Biochemist: The target is rat fatty acid binding protein 2: MAFDGTWKVDRNENYEKFMEKMGINVVKRKLGAHDNLKLTITQEGNKFTVKESSNFRNIDVVFELGVDFAYILGNCCHFTGTWTMEGNKLVGKFKRVDNGKELIAVREISGNELIQTYTYEGVEAKRIFKKE

The starting minibinder is: SRRLRELLEELRKLIEEFRHFARIFAELLREIMRMRRELREEEGEGDDETREKREEIQEALEDLLEAAENLERNHPKKINRIMEEMREVEEEQ

Structure prediction before any mutation:
Amino acid sequence: MAFDGTWKVDRNENYEKFMEKMGINVVKRKLGAHDNLKLTITQEGNKFTVKESSNFRNIDVVFELGVDFAYILGNCCHFTGTWTMEGNKLVGKFKRVDNGKELIAVREISGNELIQTYTYEGVEAKRIFKKE
Amino acid sequence: SRRLRELLEELRKLIEEFRHFARIFAELLREIMRMRRELREEEGEGDDETREKREEIQEALEDLLEAAENLERNHPKKINRIMEEMREVEEEQ
């Protein structure tokens, strides 16, 4: 499947500003920007398993397309929402539990890169991964 | 020889990673200490703004300590595994 594989973060764009907008403290922002995140993605039909591995934490995320689930972003911020496929893009639409504000996440493949784009309260950030 | 070179490069990257985080931790600790000093110099405690700043500083310090503990626990294990693989390669030659 197109997203299957192990993806290592190569670079970030505006990621610390995005985390600041979400209320993530300076330590978590700085360490998160240098976390050496890997995503190991396996898709079986509509079911995705995304293993997130970094210097500071490891978590397994399992979701099905179109089915609501809960996720904690940045070890701080609780969201509920749903991933769907829109064309060849994986689009996540989430609401923050404590204030109802929307987070949009998009994953797309561009050559040998996986591009993850976050949008929250008018701030856009990207984490760009290369396949291992 | 190629496998050994790959393991040596992996070790070099791991050591550079540790040094990089050590610099980040030192910088963050200095920033936290500066924030605490500035809050004390603002005088007065007990209003909502001052209390929120104190809690933010405390949370940041706790997060920094937790990150340092995780790195300290995990980093030697990675080094030891690489060194074991290098020893096995040398014994096969």
């Amino acid at each position: 499947m197109a997203f299957d594989g192990t993806w290592k973060v190569d670079r970030n764009e505006n990621y610390e500003k995005f985390m600041e907008k979400m209320g993530i403290n300076v330590v978590k922002r700085k360490l998160g920007a240098h976390d050496n995140l890997k995503l190991t993605i396996t898709q079986e039909g509509n079911k995705f398993t995304v293993k997130e591995s970094s210097n500071f934490r490891n978590i397994d995320v399992v979701f099905e397309l179109g089915v609501d689930f809960a996720y904690i972003l940045g070890n701080c911020c609780h969201f509920t929402g749903t991933w769907t496929m829109e064309g060849n893009k994986l689009v996540g639409k989430f609401k923050r539990v404590d204030n109802g504000k929307e987070l949009i996440a998009v994953r797309e493949i561009s050559g040998n890169e996986l591009i993850q784009t976050y949008t929250y309260e008018g701030v856009e950030a990207k984490r760009i991964f290369k396949k291992e | 020889s190629r496998r050994l070179r790959e393991l040596l490069e992996e070790l070099r990257k791991l050591i550079e990673e540790f040094r990089h985080f050590a610099r980040i931790f030192a910088e963050l600790l200095r920033e936290i200490m500066r924030m605490r000093r500035e809050l004390r110099e603002e005088e007065g405690e007990g209003d909502d703004e001052t209390r929120e700043k104190r809690e933010e500083i405390q949370e940041a310090l706790e997060d920094l300590l937790e990150a340092a503990e995780n790195l300290e626990r995990n980093h030697p294990k990675k080094i030891n595994r690489i060194m074991e693989e290098m020893r096995e390669v040398e014994e096969e030659q």

Structural biologist: Every structure and binding outcome we discuss comes from computer prediction rather than measurement.

Biochemist: The first step makes F25→W, E59→R, D63→Q and A67→Y in the binder. F25 rests on the target's L31 and A67 on its F56. E59 grazes target N25 and K28, while D63 hydrogen-bonds to N25, touches V27 and forms a salt bridge with K28. What happens?

Structural biologist: It ranks far worse than the start, with no reliable binding mode. Larger rings may crowd the interface and the salt bridge is no longer possible, but the effects can't be separated.

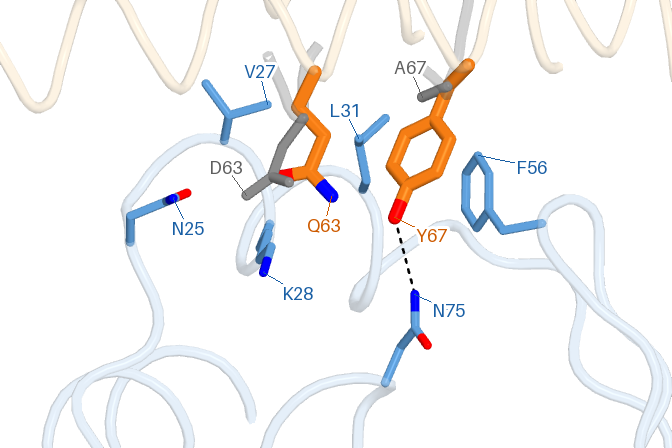
D63→Q and A67→Y near target N25, K28, L31 and F56, with old side chains gray, new ones orange and target residues blue. Each close-up shows one of several predicted models, with close polar atoms joined by dashes; the discussion ignores those that don't recur across predictions.

Biochemist: What about A67→H, L71→F and N74→R? Of these, only A67 has a steady contact, with target F56.

Structural biologist: This is a poorer predicted binder than the start. H67 reaches target L31 as well as F56, R74 hydrogen-bonds to the target's N55 backbone, and F71 finds no partner. These contacts don't explain the drop.

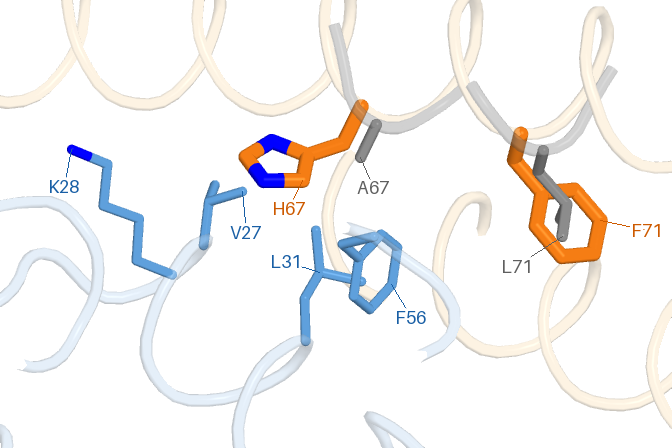
A67→H and L71→F beside target L31 and F56.

Biochemist: Next come E52→R, A67→H and N70→I. E52 has no lasting target contact, while A67 touches target F56 and N70 only brushes it.

Structural biologist: Predicted binding is far stronger, making this the current lead. H67 lies against target L31 and F56, I70 packs against F56, and R52 stays free. Enclosing that phenylalanine probably helps, although H67 also appeared in the previous, poorer design.

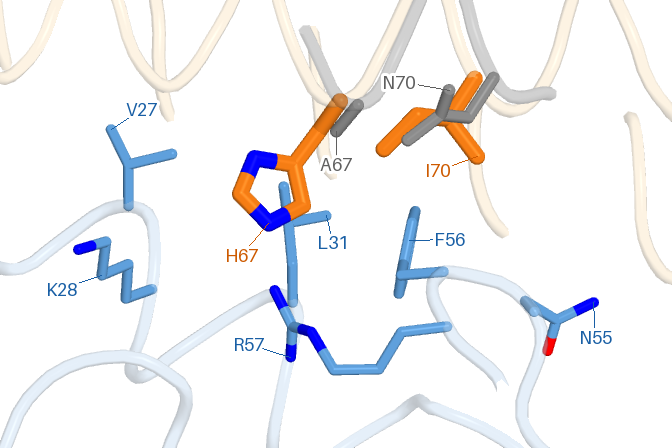
A67→H and N70→I around target L31 and F56.

Biochemist: Now take F21→M and D63→W. F21 sits among target L31, H34, N55 and F56, and D63 meets N25, V27 and K28.

Structural biologist: The pair ranks far worse than the current lead, and its placement is uncertain. Tryptophan may be too bulky for a spot where aspartate hydrogen-bonds to target N25, though it isn't tested alone.

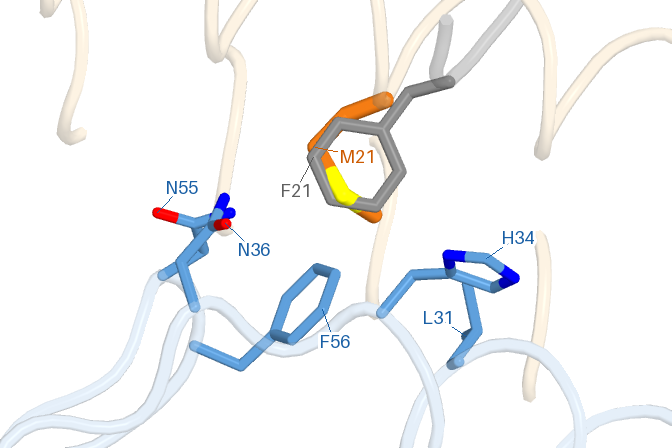
F21→M among target L31, H34, N55 and F56.

Biochemist: And E17→Q, L28→A, D63→N and I70→A? E17 and D63 hydrogen-bond to target N55 and N25, respectively. L28 nestles against target V26, V27, K30 and L31, and I70 against F56.

Structural biologist: Predicted binding is far weaker, without a dependable pose. The alanines plausibly strip nonpolar surface from both binder helices at once.

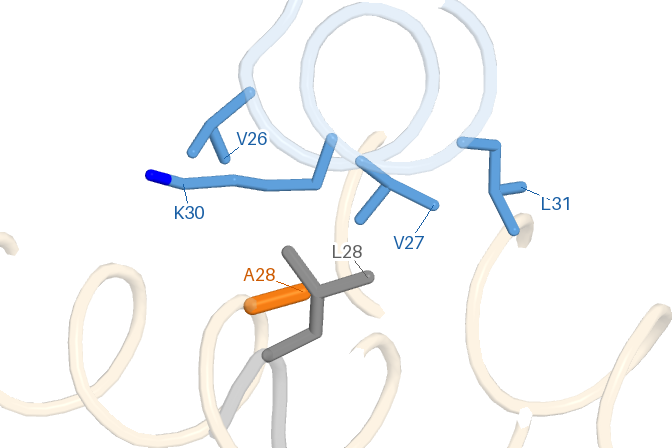
L28→A facing target V26, V27, K30 and L31.

Biochemist: How do H67→V, I70→G and L71→K fare? All the old residues touch target F56, and H67 also touches L31.

Structural biologist: They make a far poorer predicted binder with no settled position. F56 likely loses its cover, and glycine may also loosen the binder's helix.

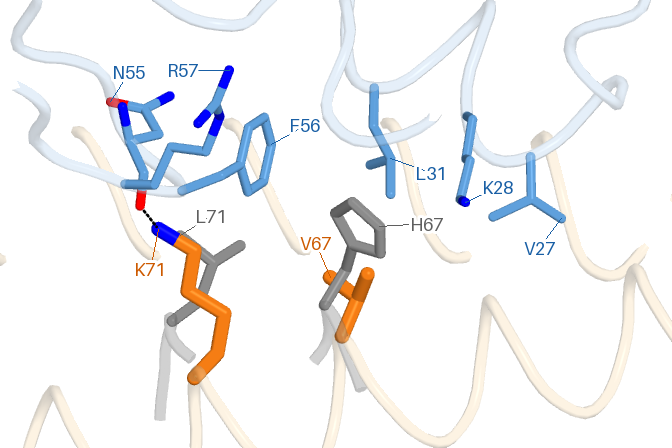
H67→V and L71→K near target L31, N55 and F56.

Biochemist: This step pairs F21→M with A60→L. F21 contacts target L31, H34, N55 and F56, whereas A60 hardly reaches V27.

Structural biologist: It ranks better and becomes the current lead. M21 keeps target H34 and F56, L60 spreads across N25, V26 and V27, and binder E17 gains a salt bridge to target K8. Leucine may fill a gap that alanine left. Since methionine is tolerated here, D63→W looks the likelier cause of the earlier setback.

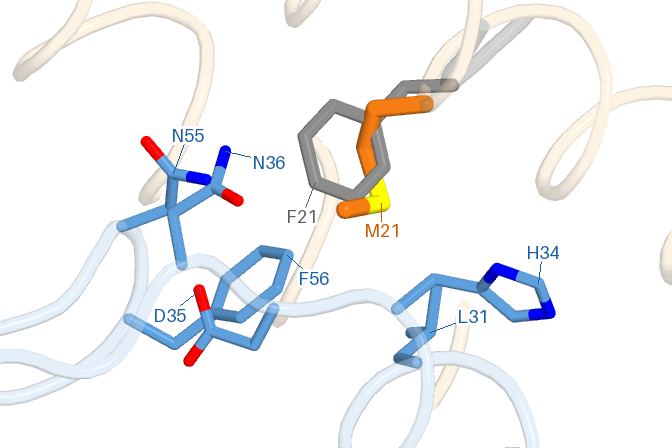
F21→M beside target H34 and F56.

Biochemist: Consider E17→D, I24→L, L60→W and L64→N. E17 engages target K8 and N36, I24 lies on H34, L60 covers N25 through V27, and L64 touches V27.

Structural biologist: That ranks far worse, and no convincing complex emerges. An oversized ring and a polar amide may both fit poorly around the target's nonpolar V27.

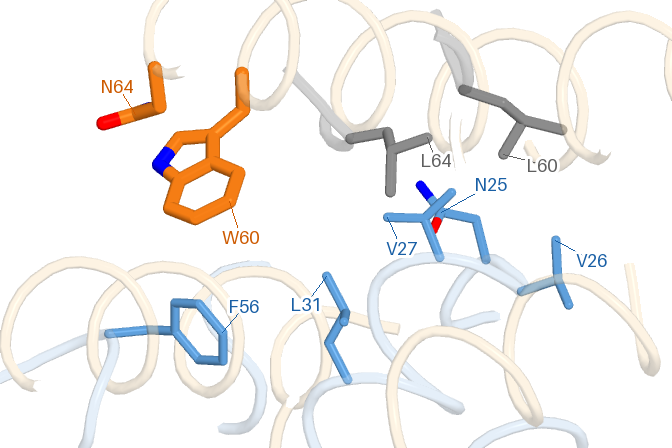
L60→W and L64→N near target N25, V26 and V27, with the variant laid onto the earlier design's pose.

Biochemist: What of F25→N, D63→Q, I70→V and L71→F? F25 contacts target L31 and F56, D63 contacts N25, V27 and K28, I70 meets F56, and L71 meets N55.

Structural biologist: Predicted binding weakens greatly. V70 and F71 keep their partners, but the binder's N25 only skims target L31, and Q63 retains just the hydrogen bond to target N25. Losing the aromatic packing and the salt bridge could both contribute.

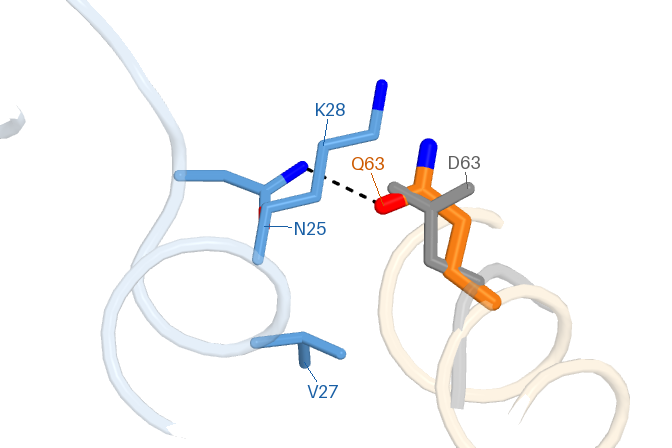
D63→Q beside target N25, V27 and K28.

Biochemist: Then there are E17→L, H67→F and K78→S. E17 pairs with target K8 and N36, H67 leans on L31 and F56, and K78 hydrogen-bonds to N55.

Structural biologist: The design ranks worse. F67 keeps those partners and adds target K28, but L17 barely reaches N36 and N55, and S78 loses contact. The missing polar bonds may outweigh the added packing.

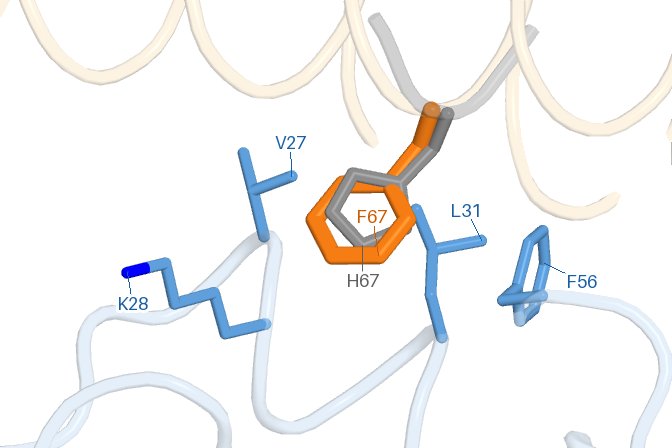
H67→F near target K28, L31 and F56.

Biochemist: Suppose we take E17→V, I24→L, F25→V and L71→H. Their present target partners are K8 and N36 for E17, H34 for I24, L31 and F56 for F25, and N55 for L71.

Structural biologist: The result is a far poorer predicted binder. L24 still meets target H34, but V17 and V25 make only glancing contacts, and H71 makes no steady one. As with asparagine, a small residue at binder position 25 seems unable to span target L31 and F56.

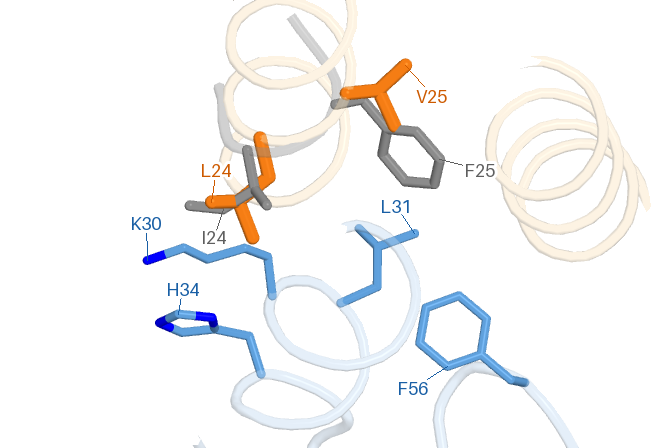
I24→L and F25→V near target L31, H34 and F56.

Biochemist: Another step combines E17→Q, M21→I, I24→V and L28→M. E17 meets target K8 and N36, M21 and I24 share H34, M21 also touches F56, and L28 contacts V26, V27, K30 and L31.

Structural biologist: Predicted binding is weaker. I21 adds target L31 and V24 keeps H34, but Q17 merely rests against N36 and M28 loses V26. Those small losses may add up.

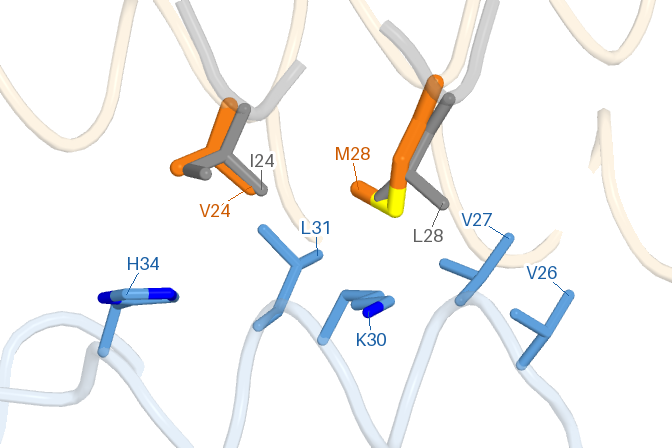
L28→M and I24→V along target V26, V27, K30, L31 and H34.

Biochemist: What follows from H20→Q, L60→M and L64→Q? H20 hydrogen-bonds to target H34, L60 spans N25 through V27, and L64 sits on V27.

Structural biologist: It ranks worse than the current lead. Q20 and Q64 scarcely touch their target partners, and M60 loses N25. Again, a polar residue at binder position 64 appears to cover target V27 poorly.

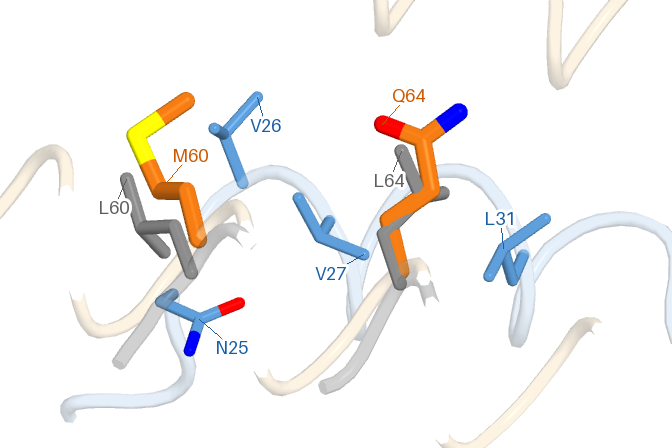
L60→M and L64→Q beside target N25, V26 and V27.

Biochemist: Next are H20→L, D48→P, L71→F and N74→R. H20 bonds to target H34, D48 has no steady partner, L71 touches N55, and N74 hydrogen-bonds to that residue's backbone.

Structural biologist: This is a better predicted binder, so it takes over as the current lead. R74 hydrogen-bonds to target N58 and the F56 backbone while lying along R57. F71 stays on target N55, L20 just brushes H34, P48 makes no contact, and the salt bridges to K8 and K28 disappear. Arginine's reach may help, but F71 and R74 appeared together in an earlier, poorer design, so context seems to matter.

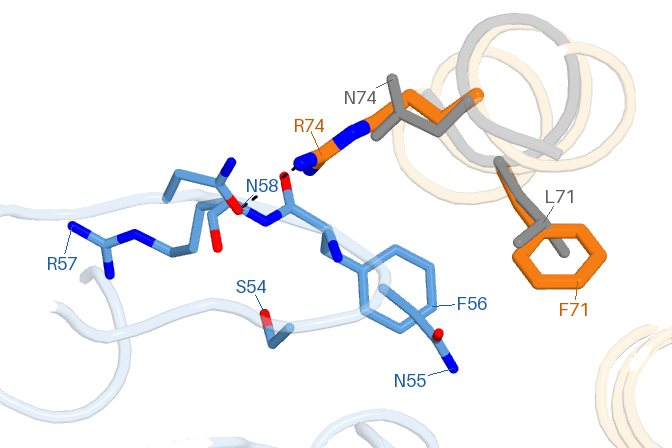
N74→R and L71→F along target N55, F56, R57 and N58.

Biochemist: How about L64→K and I70→L? L64 touches target V27, and I70 touches F56.

Structural biologist: Predicted binding falls sharply, leaving no trustworthy pose. A charge against the target's valine is the likelier problem, consistent with the other polar replacements of L64, though I70→L may contribute.

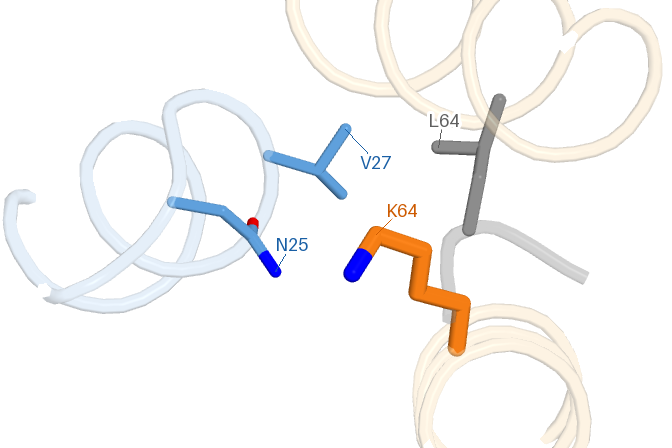
L64→K near target N25 and V27.

Biochemist: And K13→E, E17→N and E31→D? K13 has no stable contact, E17 hydrogen-bonds to target N36 and N55, and binder E31 grazes target V26.

Structural biologist: The ranking is about level, so the current lead stays. N17 keeps the bond to target N55 and rests on N36, D31 loses contact, and E13 sits near the target's like-charged E132. Binder position 17 apparently needs no charge here.

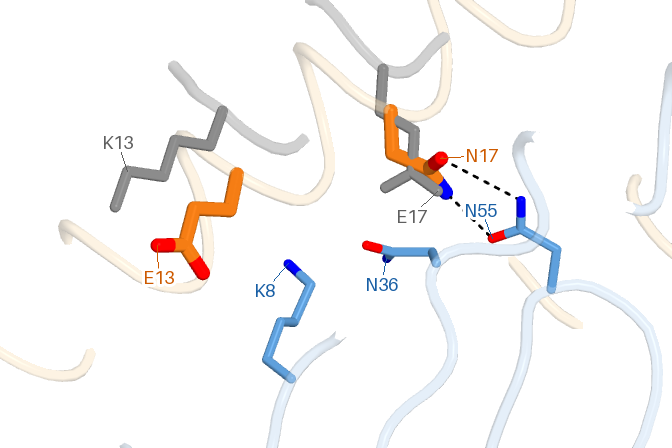
E17→N and K13→E near target K8, N36 and N55.

Biochemist: What if E17→N comes with I24→L? E17 bonds to target N36 and N55, and I24 lies against H34.

Structural biologist: Predicted binding is essentially unchanged, and neither mutation is kept. N17 still bonds to target N55 and L24 still meets H34, so both seem adequate substitutes.

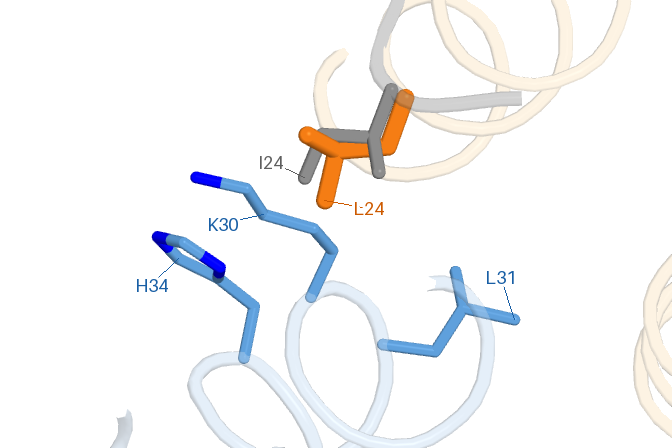
I24→L beside target K30, L31 and H34.

Biochemist: Now consider E10→K, L14→H and I24→L. Only I24 has a steady target partner, H34.

Structural biologist: This one ranks worse, although L24 reaches target K30 and L31 as well as H34. K10 and H14 form no lasting contacts. Because L24 was just tolerated, suspicion falls on those two, but the contacts don't show why.

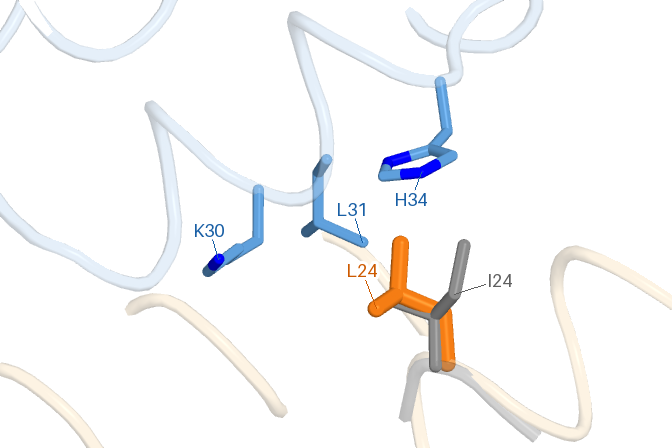
I24→L facing target K30, L31 and H34.

Biochemist: What about E17→N with G44→D? E17 hydrogen-bonds to target N36 and N55, while G44 sits in a binder loop without target contacts.

Structural biologist: It ranks about the same and isn't carried forward. N17 again holds target N55, and D44 gains no partner, which may explain the tie.

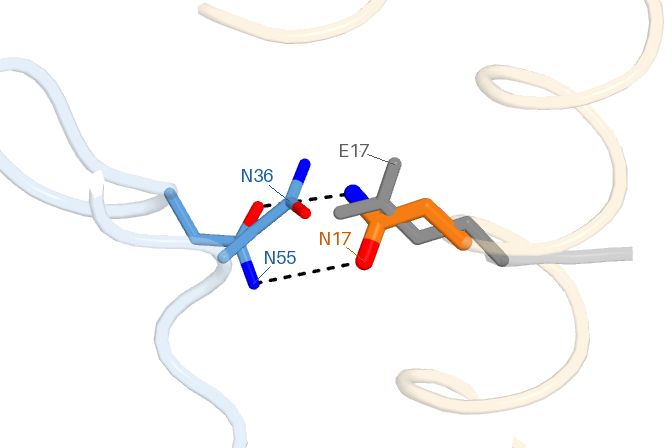
E17→N beside target N36 and N55.

Biochemist: Which design is best overall?

Structural biologist: The current lead, carrying H20→L, F21→M, D48→P, E52→R, A60→L, A67→H, N70→I, L71→F and N74→R. It ranks far better than the start and has a confidently predicted interface: SRRLRELLEELRKLIEEFRLMARIFAELLREIMRMRRELREEEGEGDPETRRKREEIQELLEDLLEHAEIFERRHPKKINRIMEEMREVEEEQ

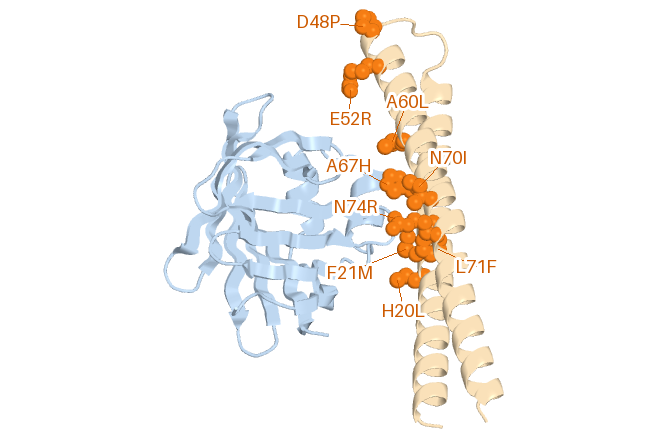
The whole final complex, with the target pale blue, the binder pale orange and side chains that differ from the start as orange spheres.

Biochemist: So what does this target want from a binder?

Structural biologist: The predictions favor nonpolar cover for the target's helical V26, V27 and L31 and its loop residue F56. Binder leucines 28, 60 and 64 surround V27, F25 and H67 bridge L31 and F56, and I70 adds to the packing on F56. Medium-sized nonpolar side chains at binder positions 21 and 24 suit target H34.

Around that patch they favor polar partners: binder D63 for target N25, glutamate or asparagine at 17 for N55, and, in this setting, R74 reaching the F56 backbone and N58, with F71 against N55.

They disfavor designs that shrink binder F25, L28 or I70, put polar or charged residues at 64, or place tryptophan at 25, 60 or 63. Since the mutations came in groups, each of these preferences remains an inference.